# Designing a minibinder against FliT

The target was the flagellar protein FliT from Methylobacter.

Target sequence: MLNNLQTITVYEHVRTITGQMLEAAHIRDWEQMITLESRCTQYVNLLKTEGSVEPLSGDLRKKKVQLIQDIMKNDRAIRDITHPWMNELSTLINTIGTQHKLELSCAANNNF

Starting binder sequence: DDDEEEDAEREELTEEARGAIKEYKKALKKARRVRANGADDDDLDEAERELQKAFKELVKEFRKLLRFAGKRMHSVFQRQENR

The predicted pose of the binder on its target:
Amino acid sequence: MLNNLQTITVYEHVRTITGQMLEAAHIRDWEQMITLESRCTQYVNLLKTEGSVEPLSGDLRKKKVQLIQDIMKNDRAIRDITHPWMNELSTLINTIGTQHKLELSCAANNNF
Amino acid sequence: DDDEEEDAEREELTEEARGAIKEYKKALKKARRVRANGADDDDLDEAERELQKAFKELVKEFRKLLRFAGKRMHSVFQRQENR
């Protein structure tokens, strides 16, 4: 079981990871997003199973609320980027010259 | 246990997405090689079809993973906000 400070630290890790996922979404880095999602899930599961059950008060509660708001803001931004990105890619699938357009759209530098 | 089922589902989705990326990269590399070698139209068409199929699978698997991840995030953190 995590104490209250350890629990806050795990929230901080989740905020950091979702921020990194947002950056990966901006550059369309599929592999980094999968890696970061896996790490994020490990910390989220840790919160579910080991997180402190004691109500927080004072500055720790304010920090937890801010962390949750930041995490959910990052998640929303990730969705706002990736949803149209997936729709754009689905539109490209059936066009002539698919290889050329995929190279220009999906991976400007390295195709992942 | 519900947690064990979610972990198994997440692991399957992650493995499928990684596999789809690998197949897409393989198909893209093949299509580039076939085009660079001046292959005939039948070989080019085959390589393009394989690339398109791999790309369809990649988009499909990645969309599934993102949807699962978002649902899990909202379920956990919406409940925690009041605690």

All structures and binding effects described here were computed, and none was measured.

## The C-terminal stretch of the binder's second helix

The A69K mutant ranked about the same as the starting design. Binder Ala69 had rested against target Glu37. Lysine kept that contact, reached target Met21 and formed a salt bridge with target Asp75. The cost of confining a flexible, charged side chain may have offset these gains, and the parent sequence stayed unchanged.

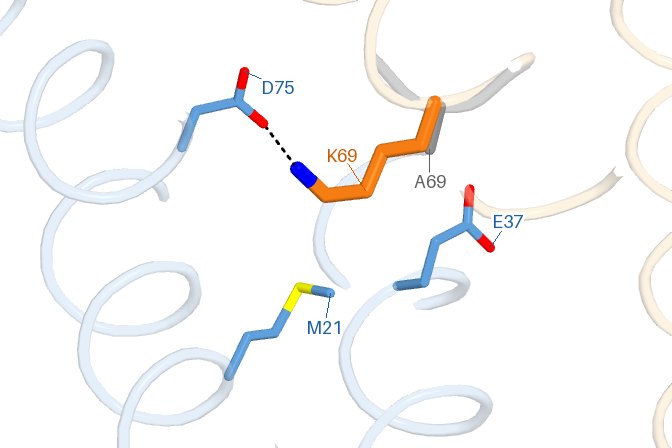
A69K beside target Met21, Glu37 and Asp75, with the old side chain gray, the new one orange and target residues blue. Each close-up shows one of several predicted models, with close polar atoms joined by dashes; the description keeps to bonds found in a majority of the models.

With E48Q+A69F+G70S, computed binding went up. Binder Phe69 extended the alanine's contact with target Glu37 to Met21 and Cys40, a largely nonpolar site suited to an aromatic ring. Where binder Gly70 had only grazed target Asp75 and Arg79, serine hydrogen-bonded to both. Binder Gln48 preserved the glutamate's hydrogen bond to the backbone of target Gln99 and also packed against that residue. The three contributions could not be separated, and all three replacements entered the parent sequence.

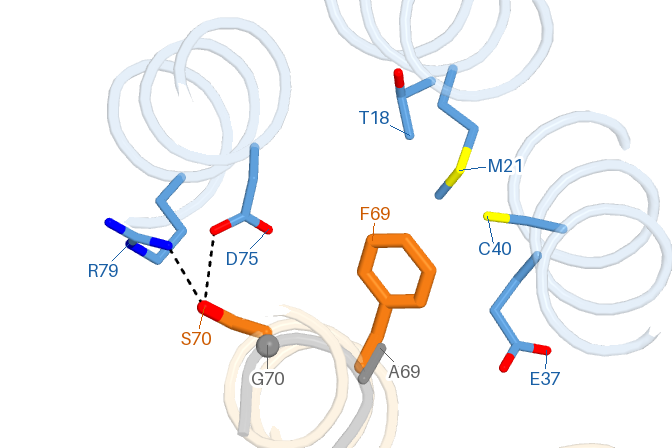
A69F+G70S with target Met21, Glu37, Cys40, Asp75 and Arg79.

L66H+Q80W was predicted to be harmful. Binder His66 added a hydrogen bond to the leucine's contact with target Thr82 and reached Met86. Binder Trp80 lay against target Tyr11, Leu47 and Lys48, whereas the glutamine had made only glancing contacts. However, binder Ser70 lost both hydrogen bonds, and binder Phe77 left target Leu47. The new side chains may have disturbed their neighbors, and the pair was discarded.

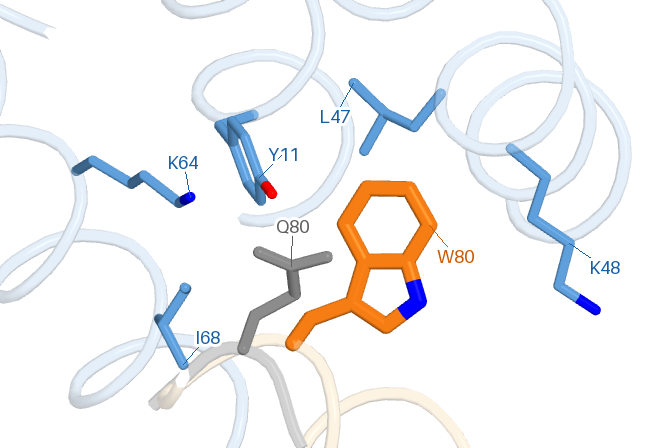
Q80W among target Tyr11, Leu47, Lys48, Lys64 and Ile68.

## Around the edges of the interface

L28R left computed binding essentially unchanged. Binder Leu28, in the first helix, had no lasting contact with the target, while arginine hydrogen-bonded to the backbone of target Phe112. A bond to the very end of a chain, probably mobile and exposed to water, may be worth little. Leucine stayed.

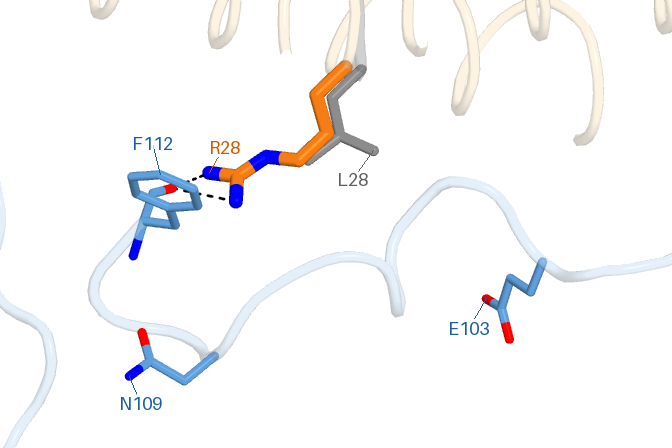
L28R near target Glu103, Asn109 and Phe112.

The R63E mutant ranked better and became the parent sequence. Binder Arg63, midway along the second helix, had packed against target Met86 and hydrogen-bonded to its backbone, as well as to target Asn87 and Ser90. Glutamate only brushed Met86, so the local contacts did not explain the gain. Elsewhere, binder Leu58 met target Trp30 and binder Val59 met target Trp85, suggesting that removing the long arginine let the helix settle differently.

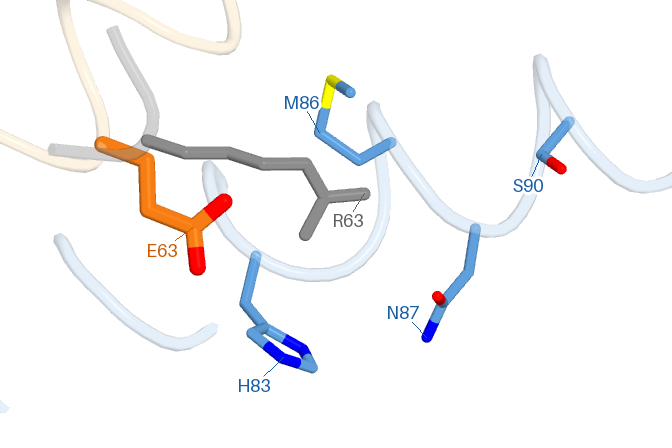
R63E beside target His83, Met86, Asn87 and Ser90.

D3E+R18L gave a mutant expected to be a weaker binder. Both replacements lay in the first helix and preserved existing contacts: binder Glu3 kept the aspartate's salt bridge with target Lys48, adding some packing, and binder Leu18 touched target Ile34 as arginine had. Farther away, binder Val59 parted from target Trp85 and binder Met73 from target Asp75. No clear cause emerged, and neither replacement was kept.

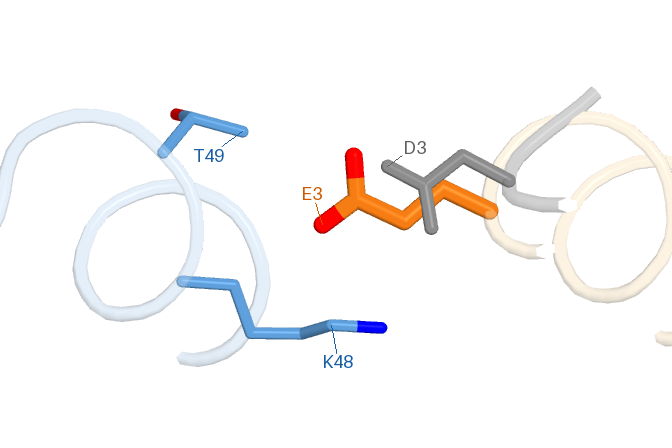
D3E next to target Lys48 and Thr49.

Computed binding rose with R35A+Q48K. Binder position 35, in the first helix, made only marginal contact as either arginine or alanine. Binder Gln48 had by now been hydrogen-bonding to target His100; lysine instead lay against target Ile93 and Ile96, which its long hydrocarbon stem could cover. Binder Tyr24 and Leu51 also gained contact with target Leu92. Better nonpolar packing was a plausible explanation, though neither replacement was tested alone. Both joined the parent sequence.

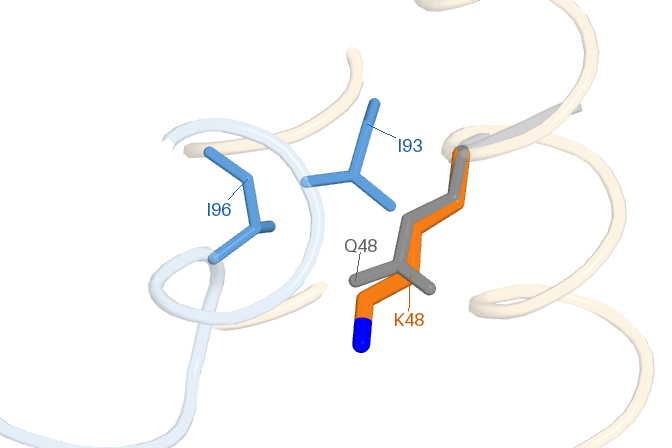
Q48K with target Ile93 and Ile96, the old binder laid onto the new pose.

## The binder's first helix opposite target Ile34 and Glu37

R10Y ranked far worse than the parent sequence. Binder Arg10 had formed a salt bridge with target Glu37 and packed against Ser38 and Thr41. Tyrosine still touched target Thr41 and hydrogen-bonded to Glu37, but could not balance the latter's charge. The size of the drop suggested that a positive partner mattered here, although binder Tyr24 and Leu51 also lost their contacts with target Leu92. Arginine was retained.

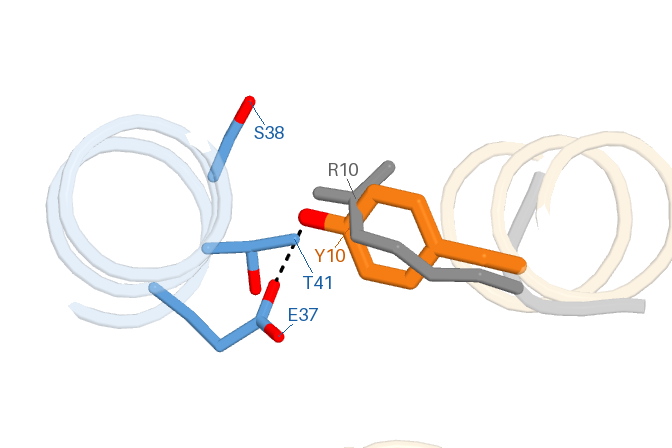
R10Y facing target Glu37, Ser38 and Thr41.

R18T was predicted to be harmless, though no improvement, and was not adopted. Binder Arg18 had leaned on target Ile34, which the shorter threonine scarcely reached. That contact therefore appeared dispensable.

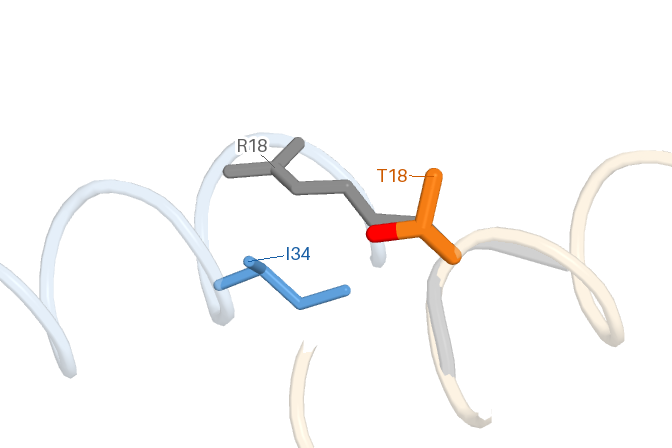
R18T beside target Ile34.

For T14R, the prediction was stronger binding. Binder Thr14 had been almost out of reach of target Ile34 and Glu37. Arginine spanned the gap, packing against target Ile34 and Ser38 and forming a salt bridge with Glu37. As with R10Y, the result suggested that this acidic site favored a long, positive side chain. Arg14 was carried into the parent sequence.

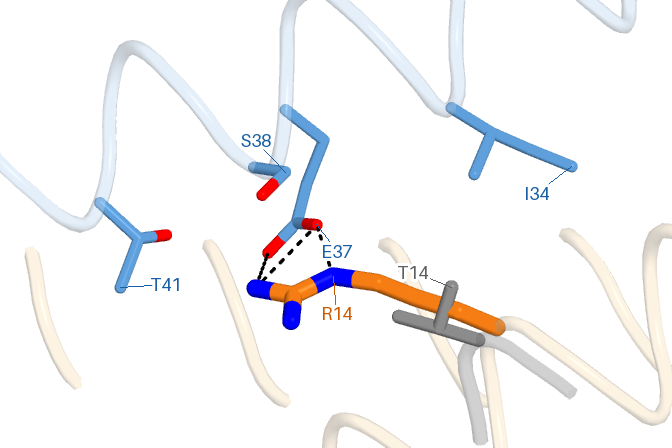
T14R with target Ile34, Glu37, Ser38 and Thr41.

## Along the binder's second helix and its neighbors

R79Q made no appreciable difference to computed binding and was left out. Binder Arg79 had no persistent target contact, and glutamine only skimmed target Lys48. Binder Met73 gained nonpolar contacts while binder Phe77 lost some, perhaps an even trade.

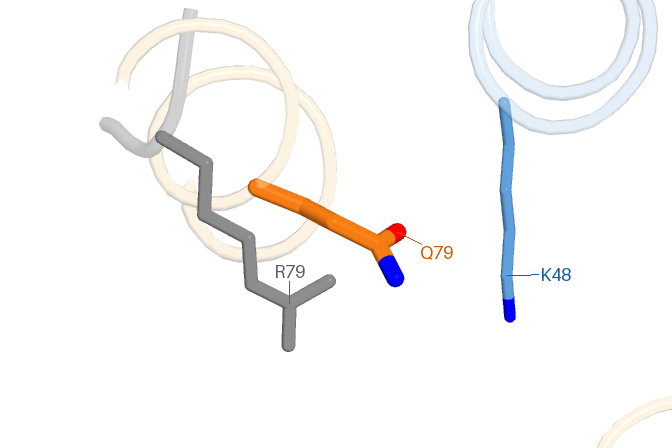
R79Q near target Lys48.

The F62L mutant ranked level with the parent sequence. Binder Phe62 had sat among target Trp30, Met33, Ile34 and Trp85, and leucine reached all but Met33. A smaller hydrophobic side chain apparently sufficed, but it offered no advantage, so phenylalanine remained.

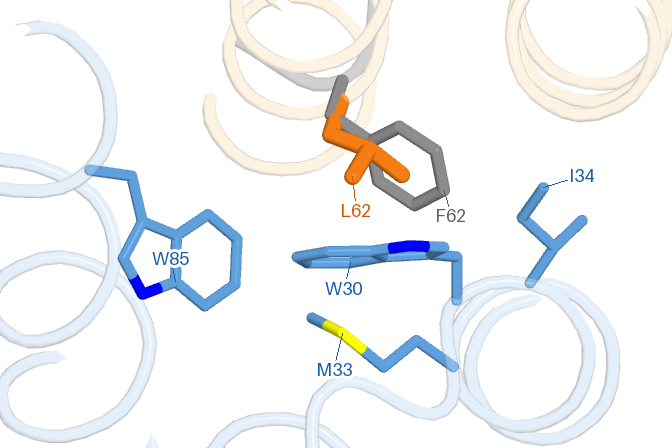
F62L among target Trp30, Met33, Ile34 and Trp85.

R72M+V76A was predicted to be neutral. Binder Arg72 had packed on target Val44, close to the like charge of target Lys48. Methionine removed that pairing and touched target Thr41 and Val44. Meanwhile, shortening binder Val76 gave up most of its contact with target Val44 and Lys48. A gain and a loss may have cancelled, or both may have been small. The pair was set aside.

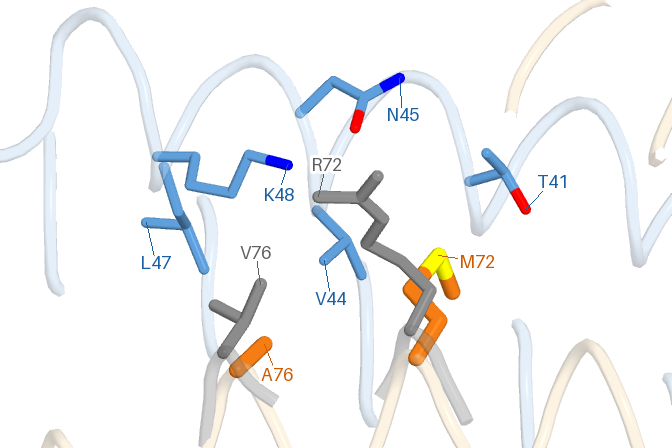
R72M+V76A opposite target Thr41, Val44, Asn45, Leu47 and Lys48.

With L44F, computed binding held steady. Binder Leu44 had hardly touched target Ile96 and Gly97, whereas phenylalanine packed against both and against His100. Extra coverage of this loop and the adjoining helix seemed to bring little, and the parent sequence kept leucine.

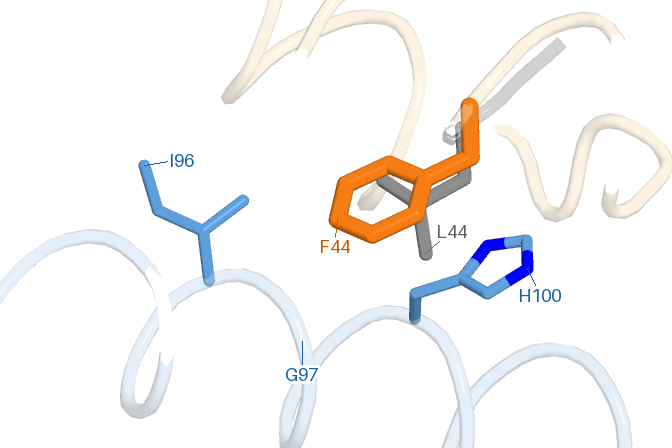
L44F against target Ile96, Gly97 and His100.

E63I ranked neither better nor worse and was not taken forward. In the current parent sequence, binder Glu63 packed against target Thr82 and hydrogen-bonded to it; isoleucine preserved only the packing. Since an uncharged replacement did as well, the earlier benefit of R63E probably came from losing arginine more than from gaining an acid.

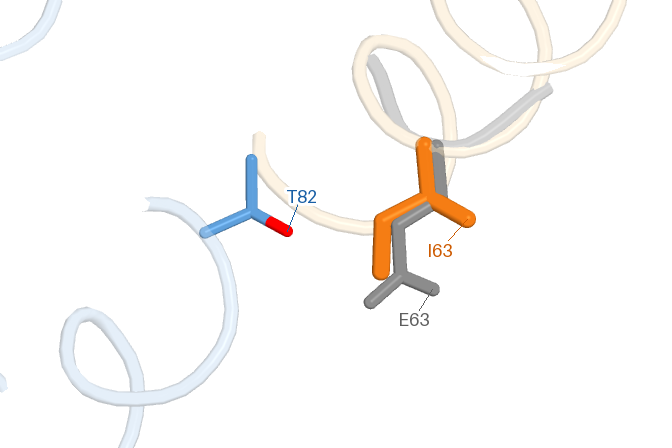
E63I beside target Thr82.

I21L+F55A lowered computed binding and was rejected. In the first helix, binder Leu21 kept the isoleucine's contacts with target Trp30 and Glu31. Binder Phe55 had covered target Trp30, Trp85, Met86 and Leu89, but alanine reached only Leu89. Emptying this hydrophobic site was the likelier cause, though it was not isolated. Binder Tyr24 also left target Trp30, and binder Lys25 lost its salt bridge with target Glu31.

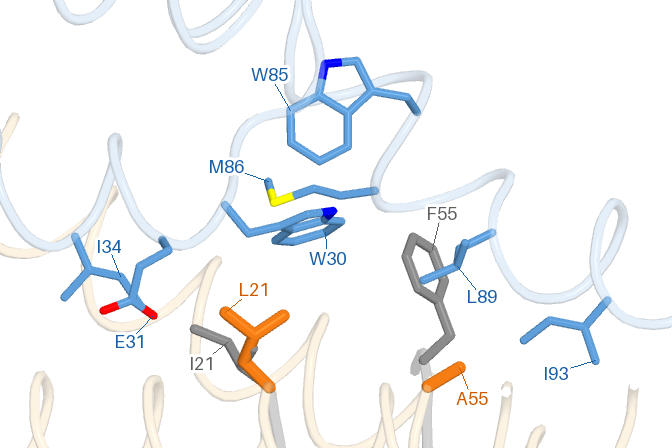
I21L+F55A with target Trp30, Glu31, Trp85, Met86 and Leu89.

A36I+L66I+E81A was expected to bind about as well as the parent sequence. Binder Ile36, in the first helix, turned the alanine's faint contact with target His100 into packing. Binder Ile66 stayed on target Ile78 as leucine had, but exchanged Met33 for Arg79. Binder Ala81 largely gave up the glutamate's contact with target Ile68. These modest shifts may have balanced out, and none was adopted.

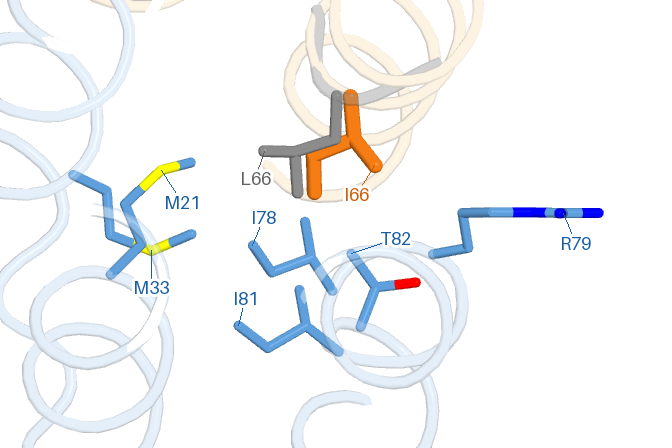
L66I among target Met33, Ile78, Arg79 and Thr82.

## The resulting interface

The best design was the parent sequence established by T14R. It differed from the start by T14R+R35A+E48K+R63E+A69F+G70S, ranked far better, and had a confidently predicted interface.

Final binder sequence: DDDEEEDAEREELREEARGAIKEYKKALKKARRVAANGADDDDLDEAKRELQKAFKELVKEFEKLLRFFSKRMHSVFQRQENR

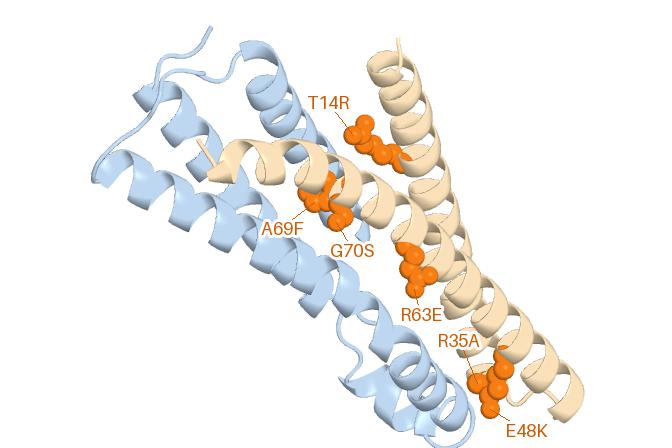
The final complex, with the target pale blue, the binder pale orange and side chains that differ from the start as orange spheres.

## What FliT wants from a binder

The predictions favored a hydrophobic face along the binder's second helix. Binder Phe55 and Phe62 covered the patch around target Trp30 and Trp85, with leucine an adequate substitute at 62. Binder Phe69 lay against target Met21 and Cys40. Binder Phe77, never itself replaced, occupied a broad nonpolar site including target Tyr11, Val14, Leu47, Ile68 and Ile71.

Around that face, the predictions favored arginines at binder positions 10 and 14, near target Glu37, and either glutamate or isoleucine at 63. Serine at 70, bonding to target Asp75 and Arg79, and lysine at 48, covering target Ile93 and Ile96, belonged to improved designs, as did Phe69 and Ala35, but each arrived with other replacements.

The changes to avoid were tyrosine at binder position 10, a return to arginine at 63, and the combinations I21L+F55A, L66H+Q80W and D3E+R18L. Added peripheral contacts at binder positions 28 and 44 brought no predicted benefit. Overall, the predictions favored keeping the hydrophobic sites filled and giving target Glu37 a positively charged partner.